The target is a NUMOD4 motif-containing protein from Bacteroidota, possibly a single domain of it.

Target sequence: MNALRNKIIKAYGGMELWSAVDRITVVANIDGINWQKKGHPGLFNNTQIEIYTKAQFVRYIPIDKNWYSTYEPNLVRIFNRENNTLIEELYHPRQSFIGFDRDSKWTLLQAVYFASYAMWNYFNIPFIFMSKDYNIKELDIWSEDGIHLRRIQVTFPDYITTHNKQQIFYINENGLIVRHDYNAEIMGKGGAAHYLNDYTEIDGLMFPMKRRVFKRLDDNTSLKPEPLLISIDINDLILK

Starting nanobody, numbered sequentially rather than by an antibody scheme: EVQLVESGGGLVQAGGSLRLSCVASGIEFNYFMRAWYRQPPGNERDWVATIEFDETKYADSVKGRFTVSRDNAKNTLYLQMNSLEPEDTATYYCWDEPHAIWGQGTLVTVSS

Modelled complex:
Amino acid sequence: MNALRNKIIKAYGGMELWSAVDRITVVANIDGINWQKKGHPGLFNNTQIEIYTKAQFVRYIPIDKNWYSTYEPNLVRIFNRENNTLIEELYHPRQSFIGFDRDSKWTLLQAVYFASYAMWNYFNIPFIFMSKDYNIKELDIWSEDGIHLRRIQVTFPDYITTHNKQQIFYINENGLIVRHDYNAEIMGKGGAAHYLNDYTEIDGLMFPMKRRVFKRLDDNTSLKPEPLLISIDINDLILK
Amino acid sequence: EVQLVESGGGLVQAGGSLRLSCVASGIEFNYFMRAWYRQPPGNERDWVATIEFDETKYADSVKGRFTVSRDNAKNTLYLQMNSLEPEDTATYYCWDEPHAIWGQGTLVTVSS
């Protein structure tokens, strides 16, 4: 297990380079039918996102809107962009989803919570797996489209806000994650198969510039190409 | 628990300089965004300057005259104000993004 984890971290650029990064800034287009289903079509279709690497903190700055948001696990906020006044906030946002189902609409603060913790996870993985607080288990090889993929099951510590406790990552022969499976608890149902593509090297670190999320079926295949649940296209990425 | 305390305001003649300080207590935020705002008499609070990590940004009205900086060892945010003009008269506030808190403000009066 340590050998596969070390291979993955090396493929991504190594912990030395990662430890020097305090914030990742991206410009992204985020879409997919799940935003419409939750009452927020096009909410983040053109946005700047600032992701911290040493704290669970994310800022969304939609390019054409008069507000920005901040996120930490127990507090989400919306601010007026011009004068920095607090517009609204939600303490303990995860608790606000109790009793929700697939037909429930989200408030803006709930949408920000989901988008923020997800993006924090997506950019800090796999480097956070070097912490001893993550339990990592190798699973059987999975074959997809004629390609053999090694898989790891990762159990997340309780202090990390994430989709669900145990998630599965599919690793190509070069050590890069190409598929990520989870059940997003606050979505209310069903499994996701999340594909990572268009890896690009930036300052020695590897980043997937395109992500596509589909429904995961009972036989572990995915329902492609439709419906596309969530898409993420990174158009610019800067490390600080 | 977390508090921001501004100081260094006062009366100064046009063309003069002042240095404002904002001391934070109860936190250790070396890299998160901190900002200066000002509220002219009878007006709304306007953004002045922002610092996050080593990046600084300024309102057009103060570019080239004001400089924001910080001393992480002292947990202090500074605003160096040069070439002051009467329109710079305002109560100056510091703001801390992670806690969404404001200081009490310090009054700057620039006489002609």

The structures and the effect of every mutation are computed predictions, not measurements.

## Step 1: E28P, Y31R and E97P

The nanobody takes E28P and Y31R in CDR1 and E97P in CDR3. The starting design, our parent sequence, has no reliable placement on the target, so we cannot say what the old residues touch.

The binder with these mutations is predicted to bind less avidly than the parent sequence, and they are dropped. It finds no convincing pose either. The prolines restrict the backbone and the net charge becomes more positive, but their effects cannot be separated.

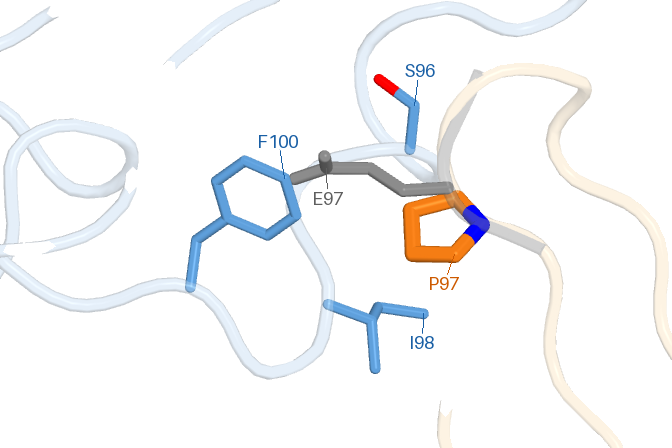
E97P near target S96, I98 and F100, with the parent laid onto the variant's pose; the old side chain is gray, the new one orange and the target's residues blue. Dashes in these pictures mark polar contacts in a single prediction; a bond that most other predictions lack is treated as absent in the text.

## Step 2: F53S

F53S replaces an aromatic ring in the binder's CDR2, which has no known partners at this point, with a small hydroxyl side chain.

For this variant, predicted affinity decreases relative to the parent sequence, so F53 stays. The placement remains uncertain. Serine offers much less nonpolar surface to bury, which may be the cost, though there are no contacts to confirm it.

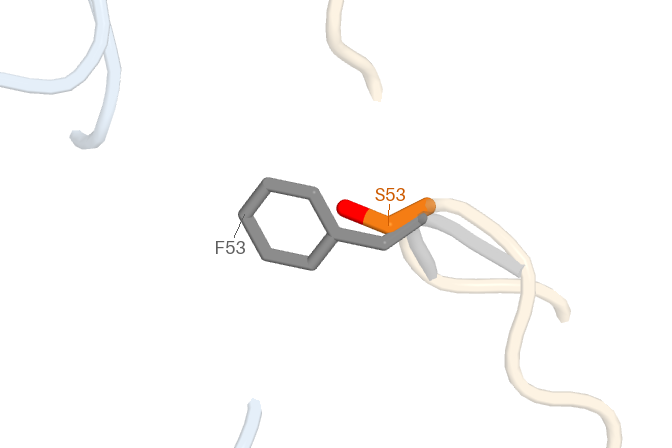
F53S, with the parent laid onto the variant's pose and no target residue near enough to draw.

## Step 3: F32Y, F53Y and P98E

F32Y and F53Y add hydroxyls to rings in CDR1 and CDR2, while P98E puts an acid in CDR3. None of the old residues has a defined contact.

The modelled affinity is compromised, and the parent sequence stands. With the variant still lacking a dependable pose, the loss could come from the more polar rings, the new charge or a looser CDR3.

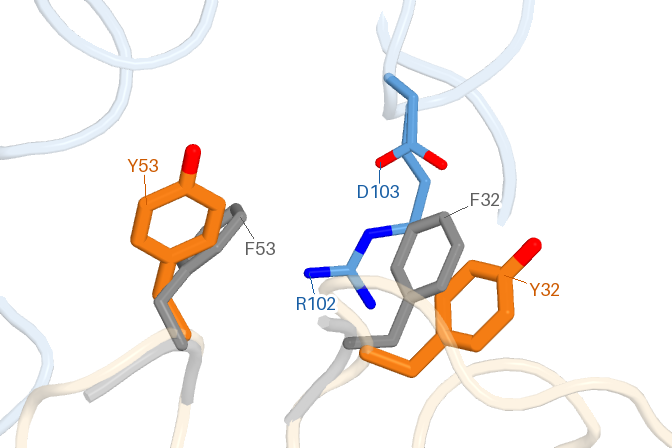
F53Y and F32Y with target R102 and D103, the parent superposed on the variant's pose.

## Step 4: E52G, F53I and E55Y

E52G, F53I and E55Y rework the binder's CDR2, whose contacts are undefined, removing its glutamates and trading the phenylalanine for a branched aliphatic residue.

This binder is expected to hold the target less tightly than the parent sequence, and the set is discarded. No clear interface emerges. Charge, shape and flexibility all change together, so no single mutation can be blamed.

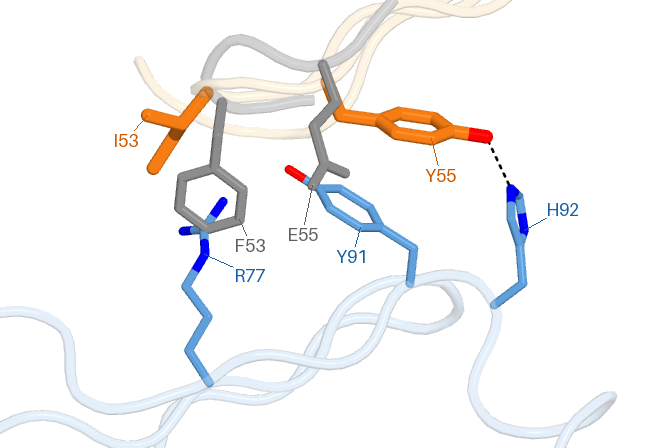
F53I and E55Y with target R77, Y91 and H92, the parent superposed on the variant's pose.

## Step 5: E52L

E52L changes one of those CDR2 glutamates alone, giving a hydrophobic side chain of similar size. The binder's E52 has no assignable partner in the parent sequence.

Computed affinity falls with this variant, and E52 is retained. Both replacements tried here remove the carboxylate, which hints that it is useful, but the leucine variant is too poorly placed to show why.

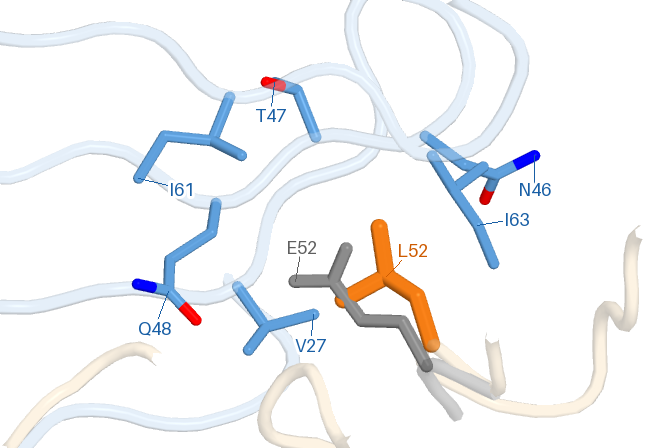
E52L with target V27, N46, T47, Q48, I61 and I63, the parent laid onto the variant's pose.

## Step 6: W95K

At the base of CDR3, W95K exchanges a broad indole, with no established target contact, for a flexible, positively charged chain.

Predicted affinity is poorer than that of the parent sequence, so the tryptophan stays. The binding mode is again unresolved. Lysine may be a poor substitute for a flat packing surface, either against the target or within the nanobody.

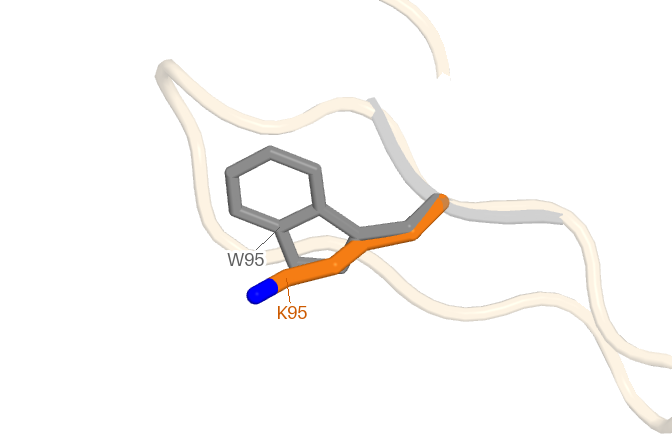
W95K, with the parent superposed on the variant's pose and no target residue within drawing range.

## Step 7: P98T

P98T puts a small polar residue in CDR3 in place of a proline whose target neighbors are unknown.

The threonine variant is predicted to bind less avidly than the parent sequence and is set aside. Losing the proline ring frees the backbone, but without a trustworthy pose the contacts offer no explanation.

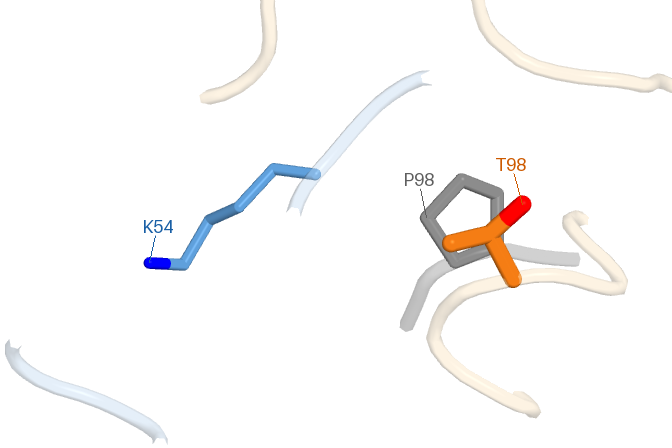
P98T near target K54, with the parent laid onto the variant's pose.

## Step 8: H99R

Next along CDR3, H99R replaces a mostly neutral imidazole, also without defined partners, with a long cationic side chain.

With arginine here, modelled affinity drops below that of the parent sequence, which remains the starting design. The variant does not settle on a site, and the cause of the drop is unclear.

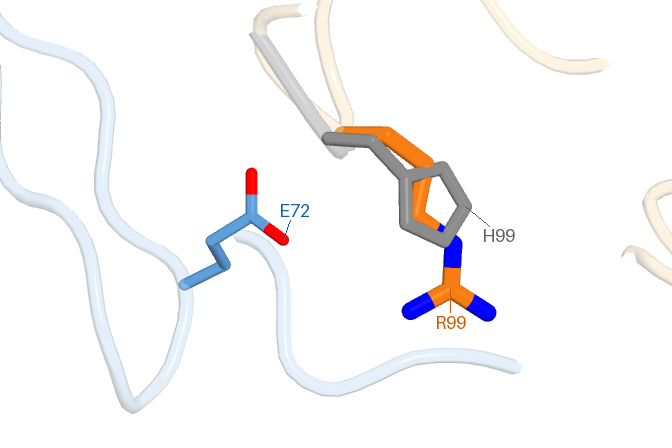
H99R near target E72, with the parent superposed on the variant's pose.

## Step 9: M33R

M33R turns a hydrophobic CDR1 residue into a positively charged one. The methionine has no contact we can rely on.

Predicted affinity improves, and M33R joins the parent sequence. The nanobody now has an interpretable pose, lying against strands of the target. Oddly, the only notable interaction of binder R33 is a close approach to target R59, a like charge, which does not explain the gain. The arginine may instead favor an arrangement in which the rest of the binding surface fits.

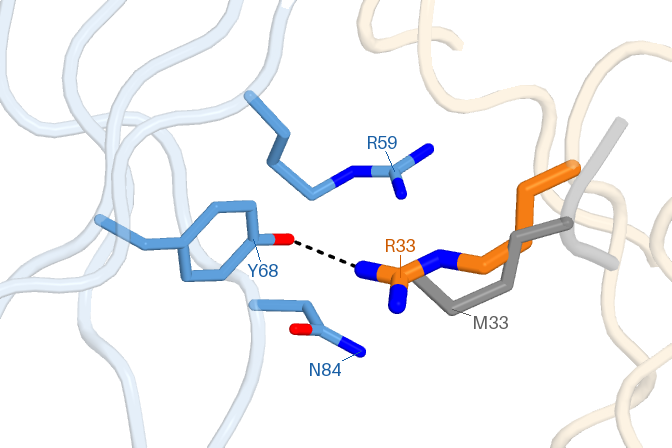
M33R with target R59, Y68 and N84.

## Step 10: W95Y

W95Y substitutes a smaller aromatic residue at the base of CDR3. In the new parent sequence, W95 rests against target F79 and N84.

The binder with W95Y is expected to bind far less avidly than the parent sequence, so W95 is kept. The well-defined pose disappears. Since lysine also fared worse here, in the earlier background, the likely requirement is the size and shape of the indole, which even another aromatic ring does not supply.

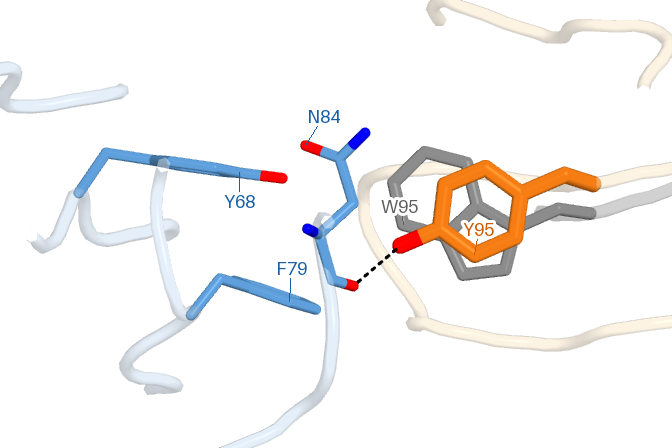
W95Y with target Y68, F79 and N84.

## Step 11: H99F

H99F places a nonpolar ring in CDR3, where the histidine hydrogen-bonds through its backbone to target R77.

For this variant, computed affinity decreases sharply relative to the parent sequence, and H99 stays. The binder can no longer be placed with confidence. A backbone bond does not directly require histidine, so the effect is probably indirect: phenylalanine, and perhaps arginine before it, may disturb the conformation of the loop.

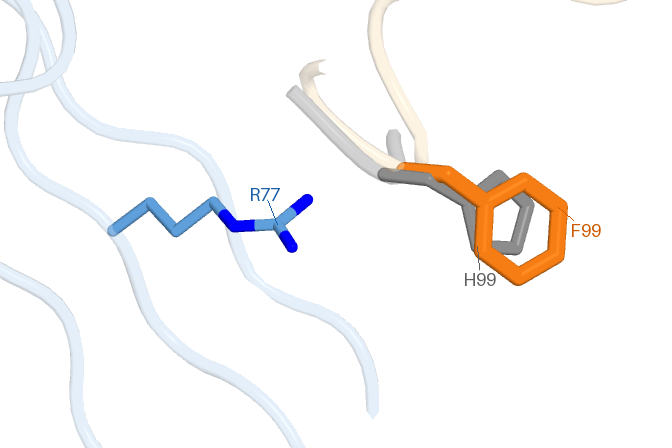
H99F with target R77.

## Step 12: Y31S, F32L and F53V

Y31S, F32L and F53V remove aromatic rings from CDR1 and CDR2, all of which lie against target Y52. Binder Y31 also hydrogen-bonds to the backbone of target K54, binder F32 touches target A55 and F57, and binder F53 leans on target D22 and R23.

Predicted affinity is severely compromised, and the parent sequence is unchanged. The variant loses its defined placement. Smaller side chains probably cannot fill the space around target Y52, although this step does not tell us which ring matters most.

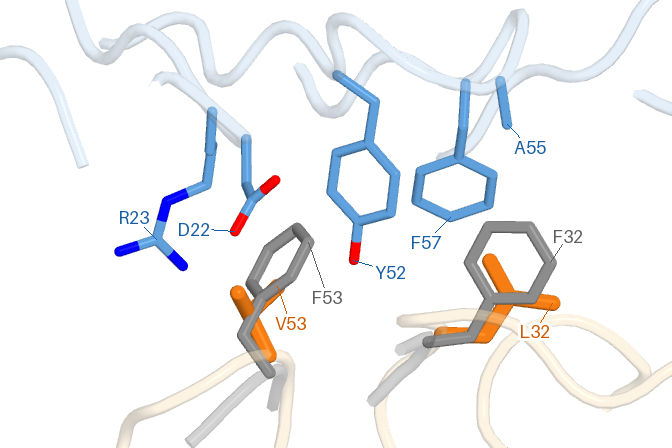
F32L and F53V with target D22, R23, Y52, A55 and F57, the variant laid onto the parent's pose.

## Step 13: N30G, R34Q and P98F

N30G and R34Q alter CDR1 residues that make no consistent contact with the target. P98F replaces the CDR3 proline, whose backbone hydrogen-bonds to target R77.

This binder is predicted to bind far more avidly than the parent sequence, and all three mutations are carried forward. F98 keeps the backbone bond and lays its ring against target F57 and E72, while G30 and Q34 still have no steady partners. Elsewhere, binder F32 loses touch with target A55, and binder H99 gives up its backbone bond to target R77.

The added packing is a plausible source of the gain, and the earlier threonine suggests that simply removing proline is not enough, though that was in a different background. The CDR1 mutations could also contribute by reshaping the loop or reducing positive charge near an arginine-rich surface, so P98F cannot take sole credit.

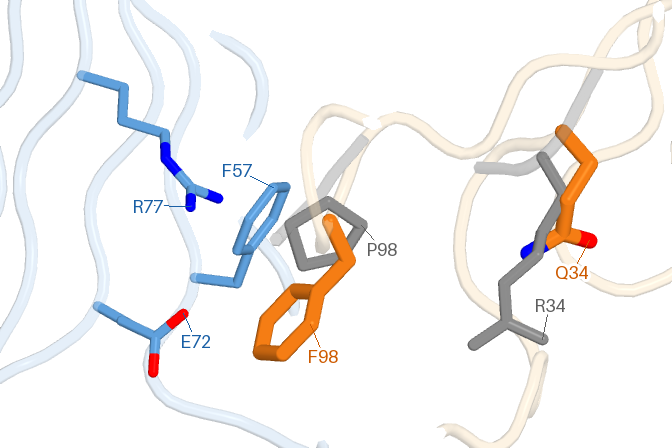
P98F and R34Q with target F57, E72 and R77.

## Step 14: A100L

A100L enlarges a CDR3 alanine that sits against target R77 and F79.

With leucine, modelled affinity falls far below that of the parent sequence, so the alanine is retained. The pose becomes unreliable. The simplest reading is that there is room for a methyl group here but little more, and that leucine pushes CDR3 away from the target's strands.

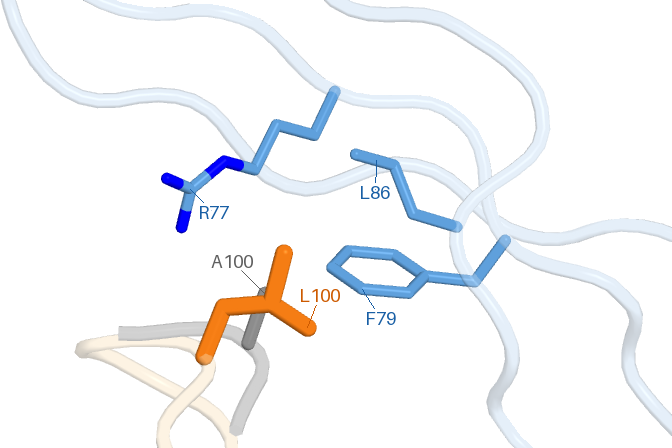
A100L with target R77, F79 and L86.

## Step 15: F98K

F98K swaps the CDR3 phenylalanine for a long basic side chain. F98 contacts target F57 and E72, with its backbone bonded to target R77.

Predicted affinity improves over the parent sequence, and the mutation is kept. K98 preserves the backbone bond and forms a salt bridge with target E72, while the packing against F57 is lost. An ammonium group presumably suits the neighboring carboxylate better than a nonpolar ring does, by enough to repay that loss.

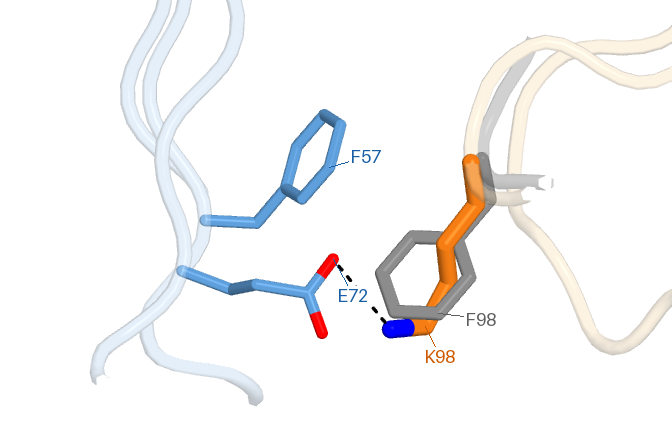
F98K with target F57 and E72.

## The resulting design

The best design carries N30G, M33R, R34Q and P98K. It has a confidently modelled interface and is predicted to bind far better than the starting nanobody.

Final sequence: EVQLVESGGGLVQAGGSLRLSCVASGIEFGYFRQAWYRQPPGNERDWVATIEFDETKYADSVKGRFTVSRDNAKNTLYLQMNSLEPEDTATYYCWDEKHAIWGQGTLVTVSS

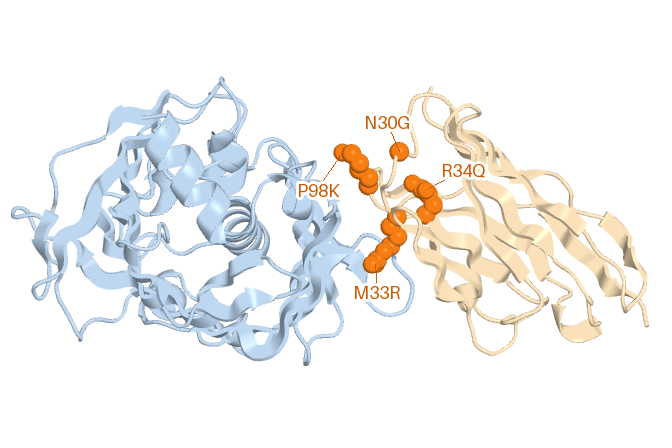
The final complex, with the target pale blue, the binder pale orange and the side chains that differ from the start shown as orange spheres.

## What this target wants from a binder

The predictions favor a binder that covers a face made mostly of strands, where aromatic residues lie among charged ones. The binder's F32 packs against target Y52 and F57, its F53 against target D22, R23 and Y52, and its W95 against target F79 and N84. Binder Y37, in the framework, also hydrogen-bonds to that asparagine.

Around the rings, the modelled interface pairs opposite charges. Binder E52 forms salt bridges with target R23 and R59 and a hydrogen bond with target Y52. Binder E55 pairs with target R23, and binder E97 pairs with target R59 while hydrogen-bonding to target Y68. These acids were mutated only before a pose emerged, so their individual importance is less certain.

Basic residues are favored at binder positions 33 and 98. In the final model R33 reaches target E50, despite lying near target R23 and R59, and K98 pairs with target E72 while its backbone engages target R77.

The predictions also favor keeping alanine at binder position 100 and histidine at 99, although the histidine's role is unexplained. They argue against adding bulk at either position, replacing W95 even with tyrosine, or stripping the aromatic rings from CDR1 and CDR2.